# Mutations in a minibinder against TdcF

The target was the bacterial reactive intermediate deaminase TdcF.

Target sequence: MAGDDAVAPGSSPGPVPVEVPSLAKPGGHYSHACTGGGWVFVSGQLPIAPDGTRRVDASFEDQAAQVLANVREALLAAGSGVDRLVQVRVYVDDIANWPAFDGLYRQWVGSSRPARAVIPTGPLHFGLKVEMEATALL

Starting binder sequence: VSEENLEAFLSMTNAERGVFVNRAVVEGGMFSLELFAAYDRLRRGDLSDEEKRELAEKIVAYLEENVLR

In silico complex, binder last:
């Protein structure tokens, strides 16, 4: 029987891209976050300020702070939060910077203890030093 | 807390507050669990006008004392 395609909006559980207007526009064909199946997936955030400035000349600590702030904004825009994190993956261009990242991360994550990986990658885009992606519950 | 700063903050959209807080915190170089708790609660949105103002006062006071100097 053709023609029975009246599906109510929101009855299909397809992926939902999340607009995050407090961050710079995505630099490519992706969303800052996407939701599906009760989950939020946050794209890797780079040290890019809301105005689009790539913070290449900032200290590692300032770059890390920018990444952590960006992940929080994406989670909040999705209706989630840092207290809902399940997993984070952190990409650093130089593993020697890990202790500095970890110090800021502990303050940022608070009492939450999501799964975590830290991966030394070599050069990241634009010469930036750190990137973080995240997965959370809605 | 400056009344000017508080009223400006209260008149912002969530996107504008996100830009403002992101820049202020990052440029100030400090993370605070108290700031984050107040900010996250304000952004979650299910608040009376009184609750929203109370949280905004805490956020602006923190920013004036620690970041907007």
């Amino acid at each position: 029987m053709a023609g029975d395609d009246a599906v109510a909006p929101g009855s299909s559980p397809g992926p939902v891209p999340v607009e995050v207007p407090s961050l710079a526009k995505p630099g490519g064909h992706y969303s800052h976050a996407c939701t599906g199946g009760g989950w939020v997936f946050v794209s890797g955030q780079l040290p890019i300020a809301p105005d689009g400035t790539r913070r290449v000349d900032a200290s590692f600590e300032d770059q890390a702070a920018q990444v952590l702030a960006n992940v929080r904004e994406a989670l909040l825009a999705a209706g989630s939060g840092v207290d809902r994190l399940v997993q984070v993956r952190v990409y650093v261009d130089d593993i020697a910077n890990w202790p500095a990242f970890d110090g800021l991360y502990r303050q940022w994550v608070g009492s939450s203890r999501p799964a975590r990986a830290v991966i030394p990658t070599g050069p990241l885009h634009f010469g930036l030093k750190v990137e973080m992606e995240a997965t959370a519950l809605l | 807390v400056s009344e000017e700063n508080l009223e400006a903050f209260l008149s912002m959209t969530n996107a504008e507050r996100g830009v403002f807080v992101n820049r202020a915190v990052v440029e100030g170089g400090m993370f605070s669990l108290e700031l984050f708790a107040a900010y996250d609660r304000l952004r979650r949105g299910d608040l009376s006008d009184e609750e929203k103002r109370e949280l905004a006062e805490k956020i602006v006071a923190y920013l004036e004392e620690n970041v907007l100097r």

All structures and outcomes here are computed predictions, not experimental measurements.

1. The F31W+R43E mutant was predicted to be severely detrimental. In the parent sequence, loop residue F31 lay against the target's A65, L68 and W108, while R43 on helix 3 formed a salt bridge with target E73 and rested on L76. The mutant had no reliable binding mode. Tryptophan may have been too bulky, and glutamate may have repelled E73, but their effects could not be separated.

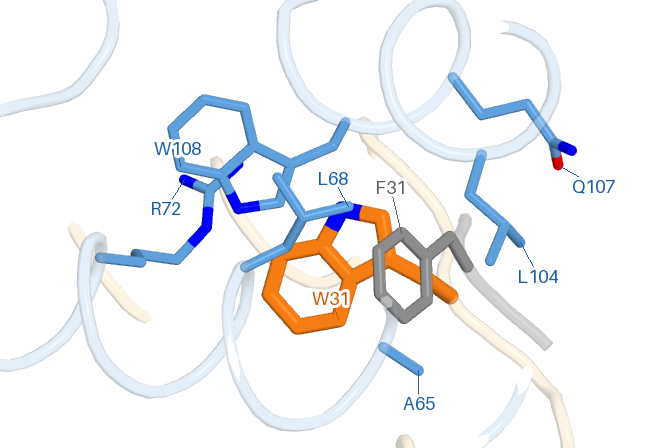
F31W overlaid on the parent pose, with the old side chain gray, the new one orange and target residues, including A65, L68 and W108, blue. Dashes in these pictures mark polar contacts in a single prediction; only those that persist from model to model count as bonds in the text.

2. Under G18A+F31S, the modelled interface became far weaker. G18, on binder helix 2, had only grazed the target's S22 and E73, whereas F31 had covered a hydrophobic patch. The mutant could not be placed with confidence. Trading an aromatic ring for a small hydroxyl group seemed the likelier cause, although alanine may have contributed.

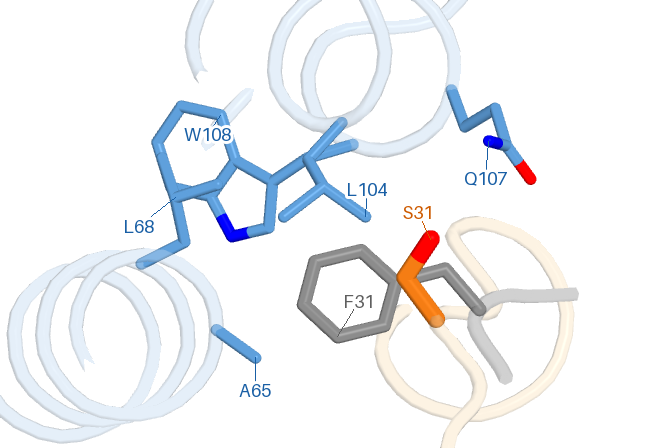
F31S overlaid on the parent pose, near target A65, L68 and W108.

3. Built from the parent sequence, G18R+Y39D was predicted to be much the weaker binder. Y39, on helix 3, had hydrogen-bonded to target E73 and packed against both E73 and L76. No convincing complex emerged. Aspartate would put a negative charge near that glutamate, and arginine might not fit where the binder had only G18.

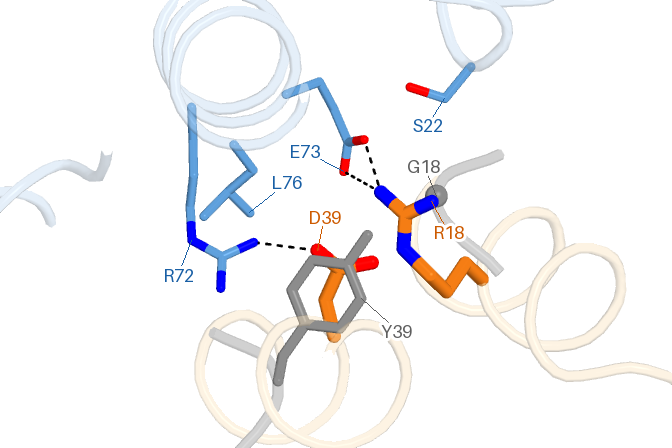
G18R and Y39D with target S22, R72, E73 and L76.

4. V19L+F31N was, by prediction, probably a far worse binder. V19 on helix 2 had touched the target's loop residues S22 and P50, and F31 had sat beside target W108. The mutant's position was too uncertain to read new contacts. Leucine preserved the hydrophobic character, so suspicion fell mainly on the polar asparagine replacing the ring.

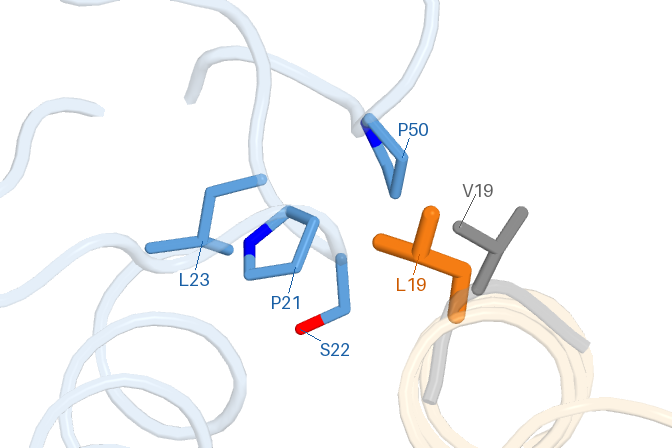
V19L overlaid on the parent pose, near target P21, S22, L23 and P50.

5. As a result of L33M+R43W, much of the predicted affinity was lost, along with any dependable pose. L33 on binder helix 3 had merely brushed the target's Q107 and G110. R43 had more to lose, since tryptophan could offer target L76 a hydrophobic face but could not replace the charge pairing with E73.

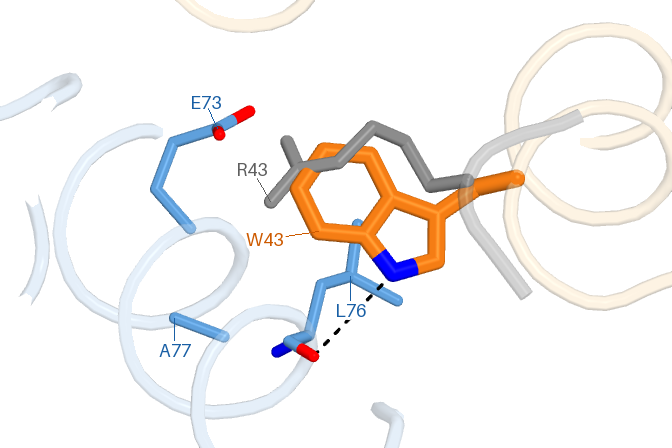
R43W with target E73, L76 and A77.

6. For N22Y+R44L, the computed verdict was strongly detrimental. N22 on helix 2 had rested on target P50 and hydrogen-bonded to Q66 and N70, while R44 on helix 3 had paired with target D83. No trustworthy arrangement remained. Tyrosine was probably too long to reproduce the amide's hydrogen bonds, and leucine could not make a salt bridge.

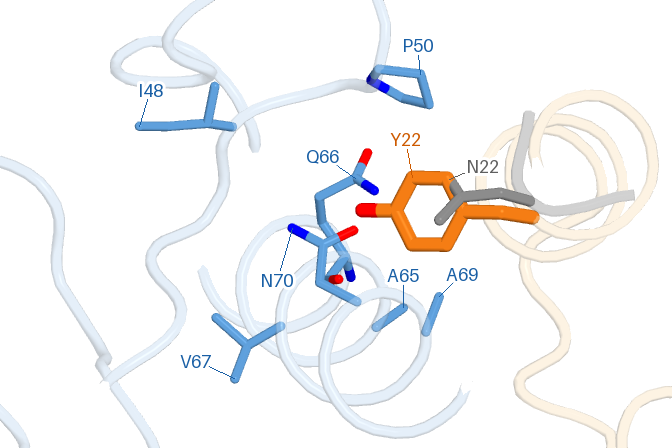
N22Y overlaid on the parent pose, near target P50, Q66 and N70.

7. With V26M+R44E, the predicted interface grew much weaker and lost its defined geometry. V26 on binder helix 2 had leaned on target Q66, where a longer methionine might have fitted poorly. Glutamate in place of R44 could also have turned attraction to target D83 into repulsion.

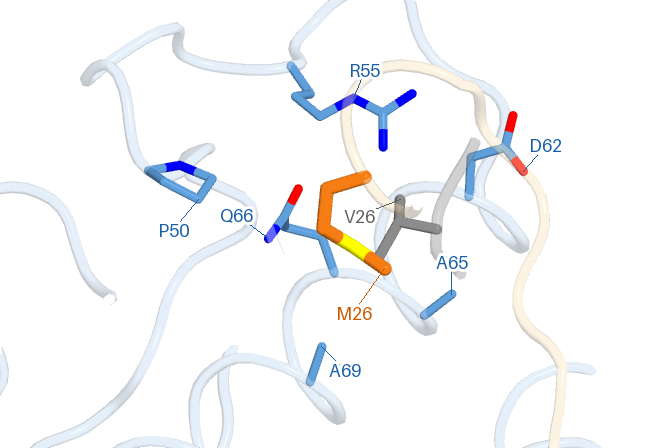
V26M with target D62, A65, Q66 and A69.

8. The A15S+V26D mutant was expected to bind far more weakly than the parent sequence. On helix 2, A15 had contacted target P21 and V26 target Q66, but the mutant found no credible placement. Both mutations made small nonpolar contacts polar, and partly burying a charged aspartate may have been especially costly.

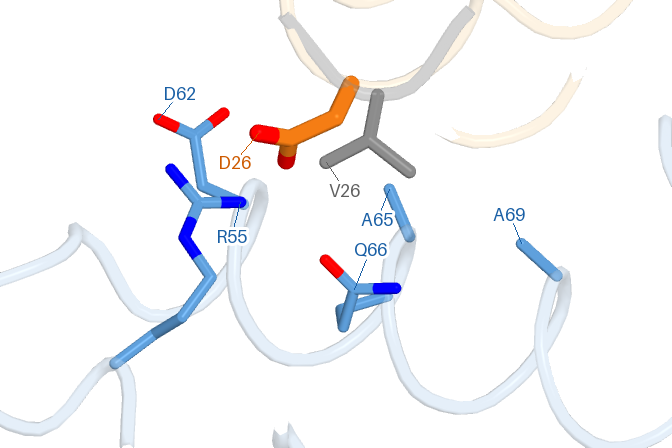
V26D overlaid on the parent pose, near target R55, D62 and Q66.

9. V19A+L33S was modelled as a probably worse binder. The binder's A19 still reached target P50 but lost valine's contact with S22, and S33 made no lasting contact where leucine had skimmed target Q107 and G110. Binder F36 also came away from target W108. The shorter side chains apparently thinned the packing in two separate parts of the interface.

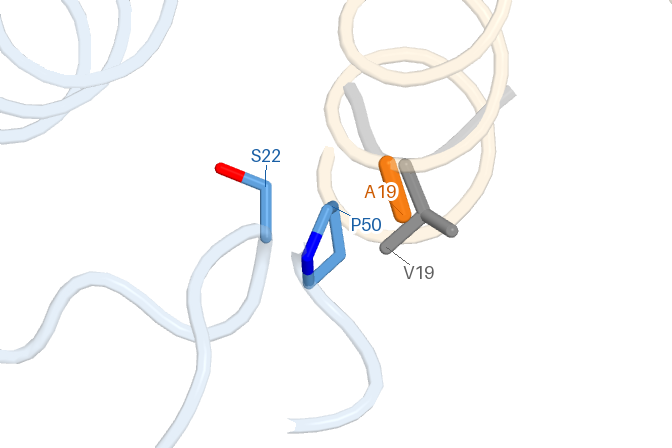
V19A with target S22 and P50.

10. Following A15M+D40E, predicted affinity fell sharply. The binder's M15 touched target P21 as alanine had. On helix 3, E40 kept aspartate's salt bridge with target R72 and its contact with L76, and binder Y39 gained packing against R72. However, the longer acid came close to target D83. That repulsion might explain the loss, though methionine could not be cleared.

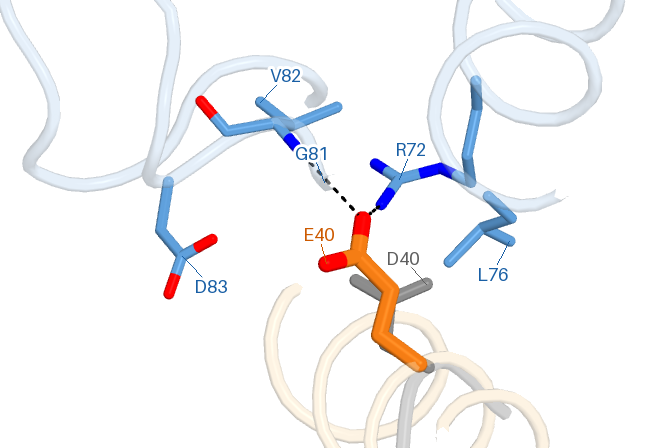
D40E with target R72, L76 and D83.

11. A15S+N22F was judged highly detrimental in the prediction, which gave no reliable complex. A phenyl ring at binder position 22 could not supply asparagine's hydrogen bonds to target Q66 and N70. As with tyrosine, an aromatic seemed ill suited to this polar site, but serine beside target P21 may also have mattered.

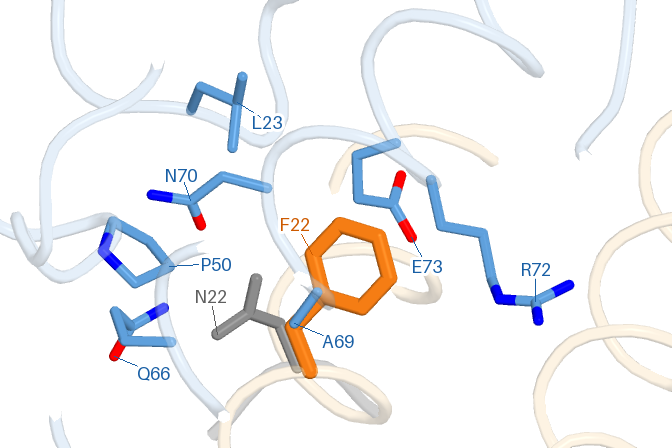
N22F overlaid on the parent pose, near target P50, Q66 and N70.

12. Under A15S+Y39R, the computed interface became far weaker, leaving the binder's position unresolved. Arginine might in principle have paired with target E73, but it lacked the ring that Y39 had laid against E73 and L76. A15S, facing target P21, again prevented a clean attribution.

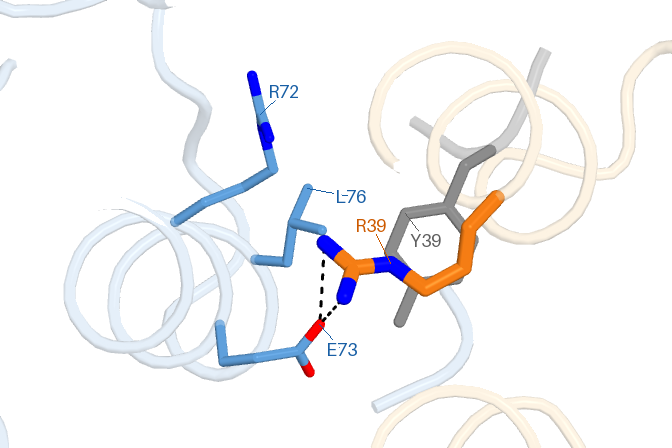
Y39R with target R72, E73 and L76.

13. Built from the parent sequence, F20A+Y62K was predicted to be the stronger binder. Neither position 20 on helix 2 nor position 62 on helix 4 made a persistent target contact before or after, and binder D40 lost its packing against target L76. The contacts therefore did not explain the gain, which might have arisen within the binder's own fold. Both mutations were carried forward into the parent sequence.

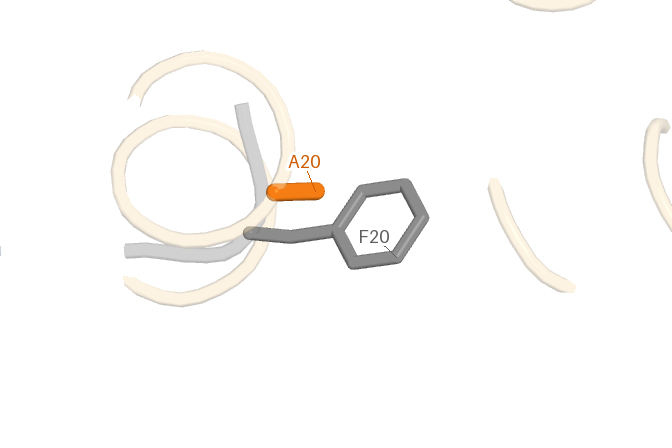
F20A, with no target residue near enough to be drawn.

14. G18A+R43Y came out of the modelling as probably a worse binder. The binder's A18 now packed against target E73, and its D40 regained contact with target L76. Y43 lay on the target's L76 and A77 but gave up arginine's salt bridge with E73. The extra packing apparently did not repay the lost charge pair.

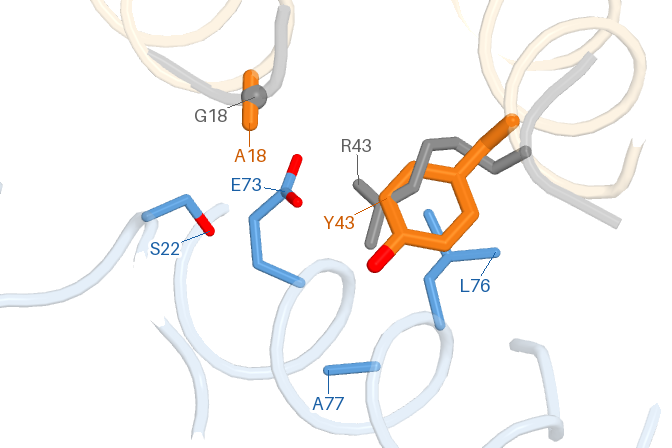
G18A and R43Y with target S22, E73, L76 and A77.

15. As a result of F31S+D40N, predicted affinity dropped steeply, and no clear binding mode survived. In the parent sequence, F31 had nestled among the target's A65, L68, L104, Q107 and W108, and D40 had paired with target R72. Serine removed the ring and asparagine the charge, so either could have been responsible.

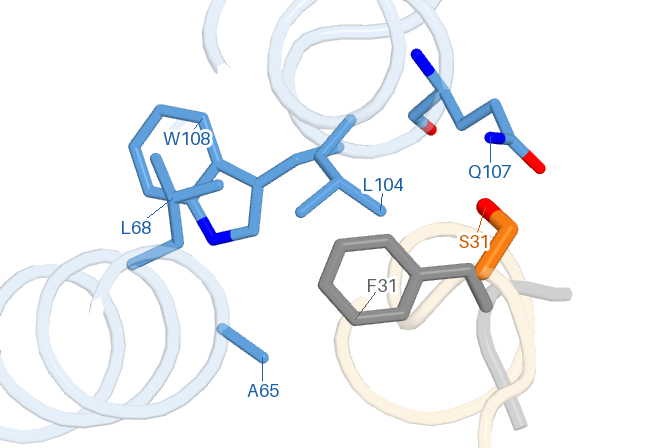
F31S overlaid on the parent pose, near target A65, L68, L104, Q107 and W108.

16. For S32D+L35F, the computed verdict was strongly beneficial. Neither loop position 32 nor position 35 on helix 3 held a steady target contact in either form, but the packing around them shifted. Binder V25 gained contact with target A69, binder L33 with target G110, and binder Y39 with target R72. Meanwhile, the binder's V26 and Y39 stopped packing against target A65 and E73, respectively. Aspartate may have capped the start of helix 3, and phenylalanine may have firmed up the binder's core, though neither effect was isolated. Both mutations joined the parent sequence.

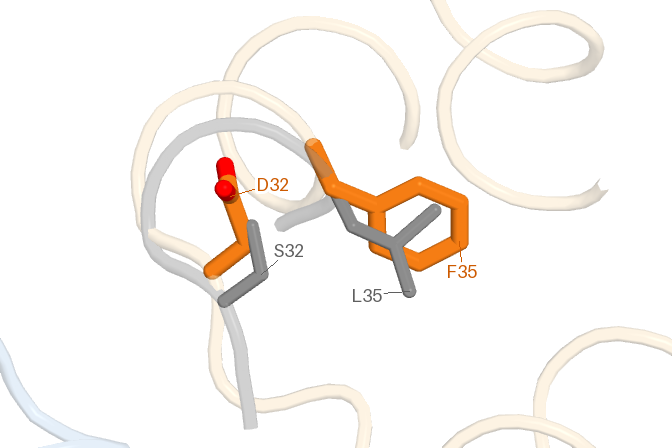
S32D and L35F, with no target residue near enough to be drawn.

17. With F31W+D40Y, the predicted interface became much weaker and could not be modelled reliably. Binder F31 had contacted the target's A65, L104, Q107 and W108, while binder D40 had paired with R72 and touched L76. Tyrosine removed that charge. Tryptophan may again have been too large for the site, but both times it came with the loss of a salt-bridging residue.

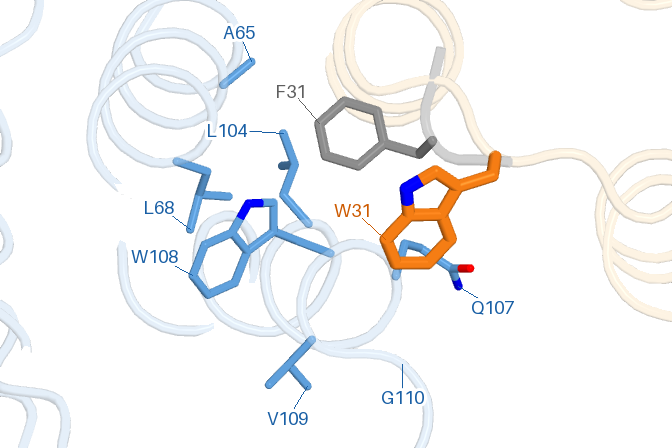
F31W with target A65, L104, Q107 and W108.

18. The G18N+R43M mutant was expected to bind far more weakly than the parent sequence, and its placement was uncertain. Methionine could mimic the aliphatic stem of binder R43 against target L76, but not its salt bridge with E73. Asparagine may also have crowded target S22 and E73, which glycine had scarcely reached.

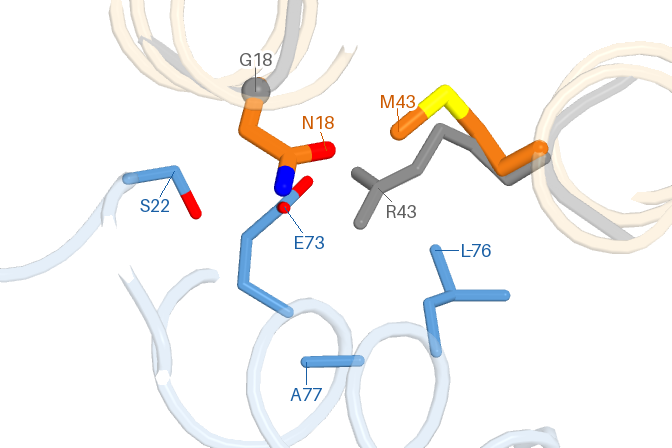
G18N and R43M overlaid on the parent pose, near target S22, E73, L76 and A77.

The best design was mutant 16, which carried F20A+S32D+L35F+Y62K. It had a confidently modelled interface and was predicted to bind far better than the starting design.

Final binder sequence: VSEENLEAFLSMTNAERGVAVNRAVVEGGMFDLEFFAAYDRLRRGDLSDEEKRELAEKIVAKLEENVLR

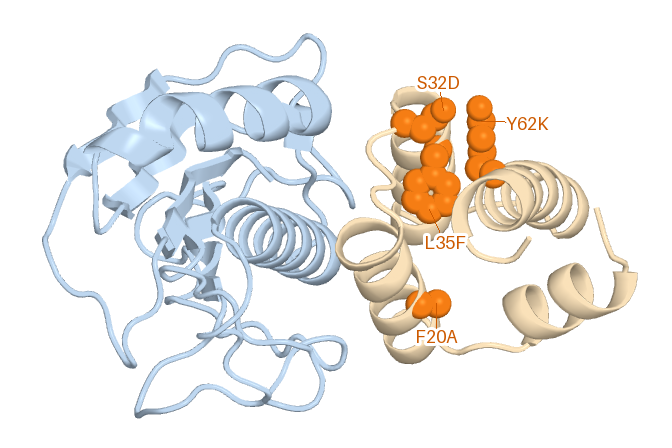
The final complex, with the target pale blue, the binder pale orange and side chains that differ from the start shown as orange spheres.

Against TdcF, the predictions favored a hydrophobic anchor flanked by well-matched polar contacts. The anchor was the binder's F31, lying against target A65, L104, Q107 and W108, with binder F36 alongside on R72 and W108. Along helix 3, they favored tyrosine at 39 to hydrogen-bond with target E73, a short acid at 40 for target R72, and arginines at 43 and 44 for target E73 and D83. Along helix 2, they favored asparagine at 22 for target Q66 and N70, glycine at 18, and compact nonpolar side chains at 15, 19, 25 and 26.

The changes to avoid, on these predictions, were replacing F31 or Y39, putting an aromatic at 22, lengthening the acid at 40, and removing or reversing the salt-bridging charges. Because mutations always came in pairs, each of these preferences remained an inference. Both predicted gains came from keeping the contact residues and changing positions that made no steady contact with the target.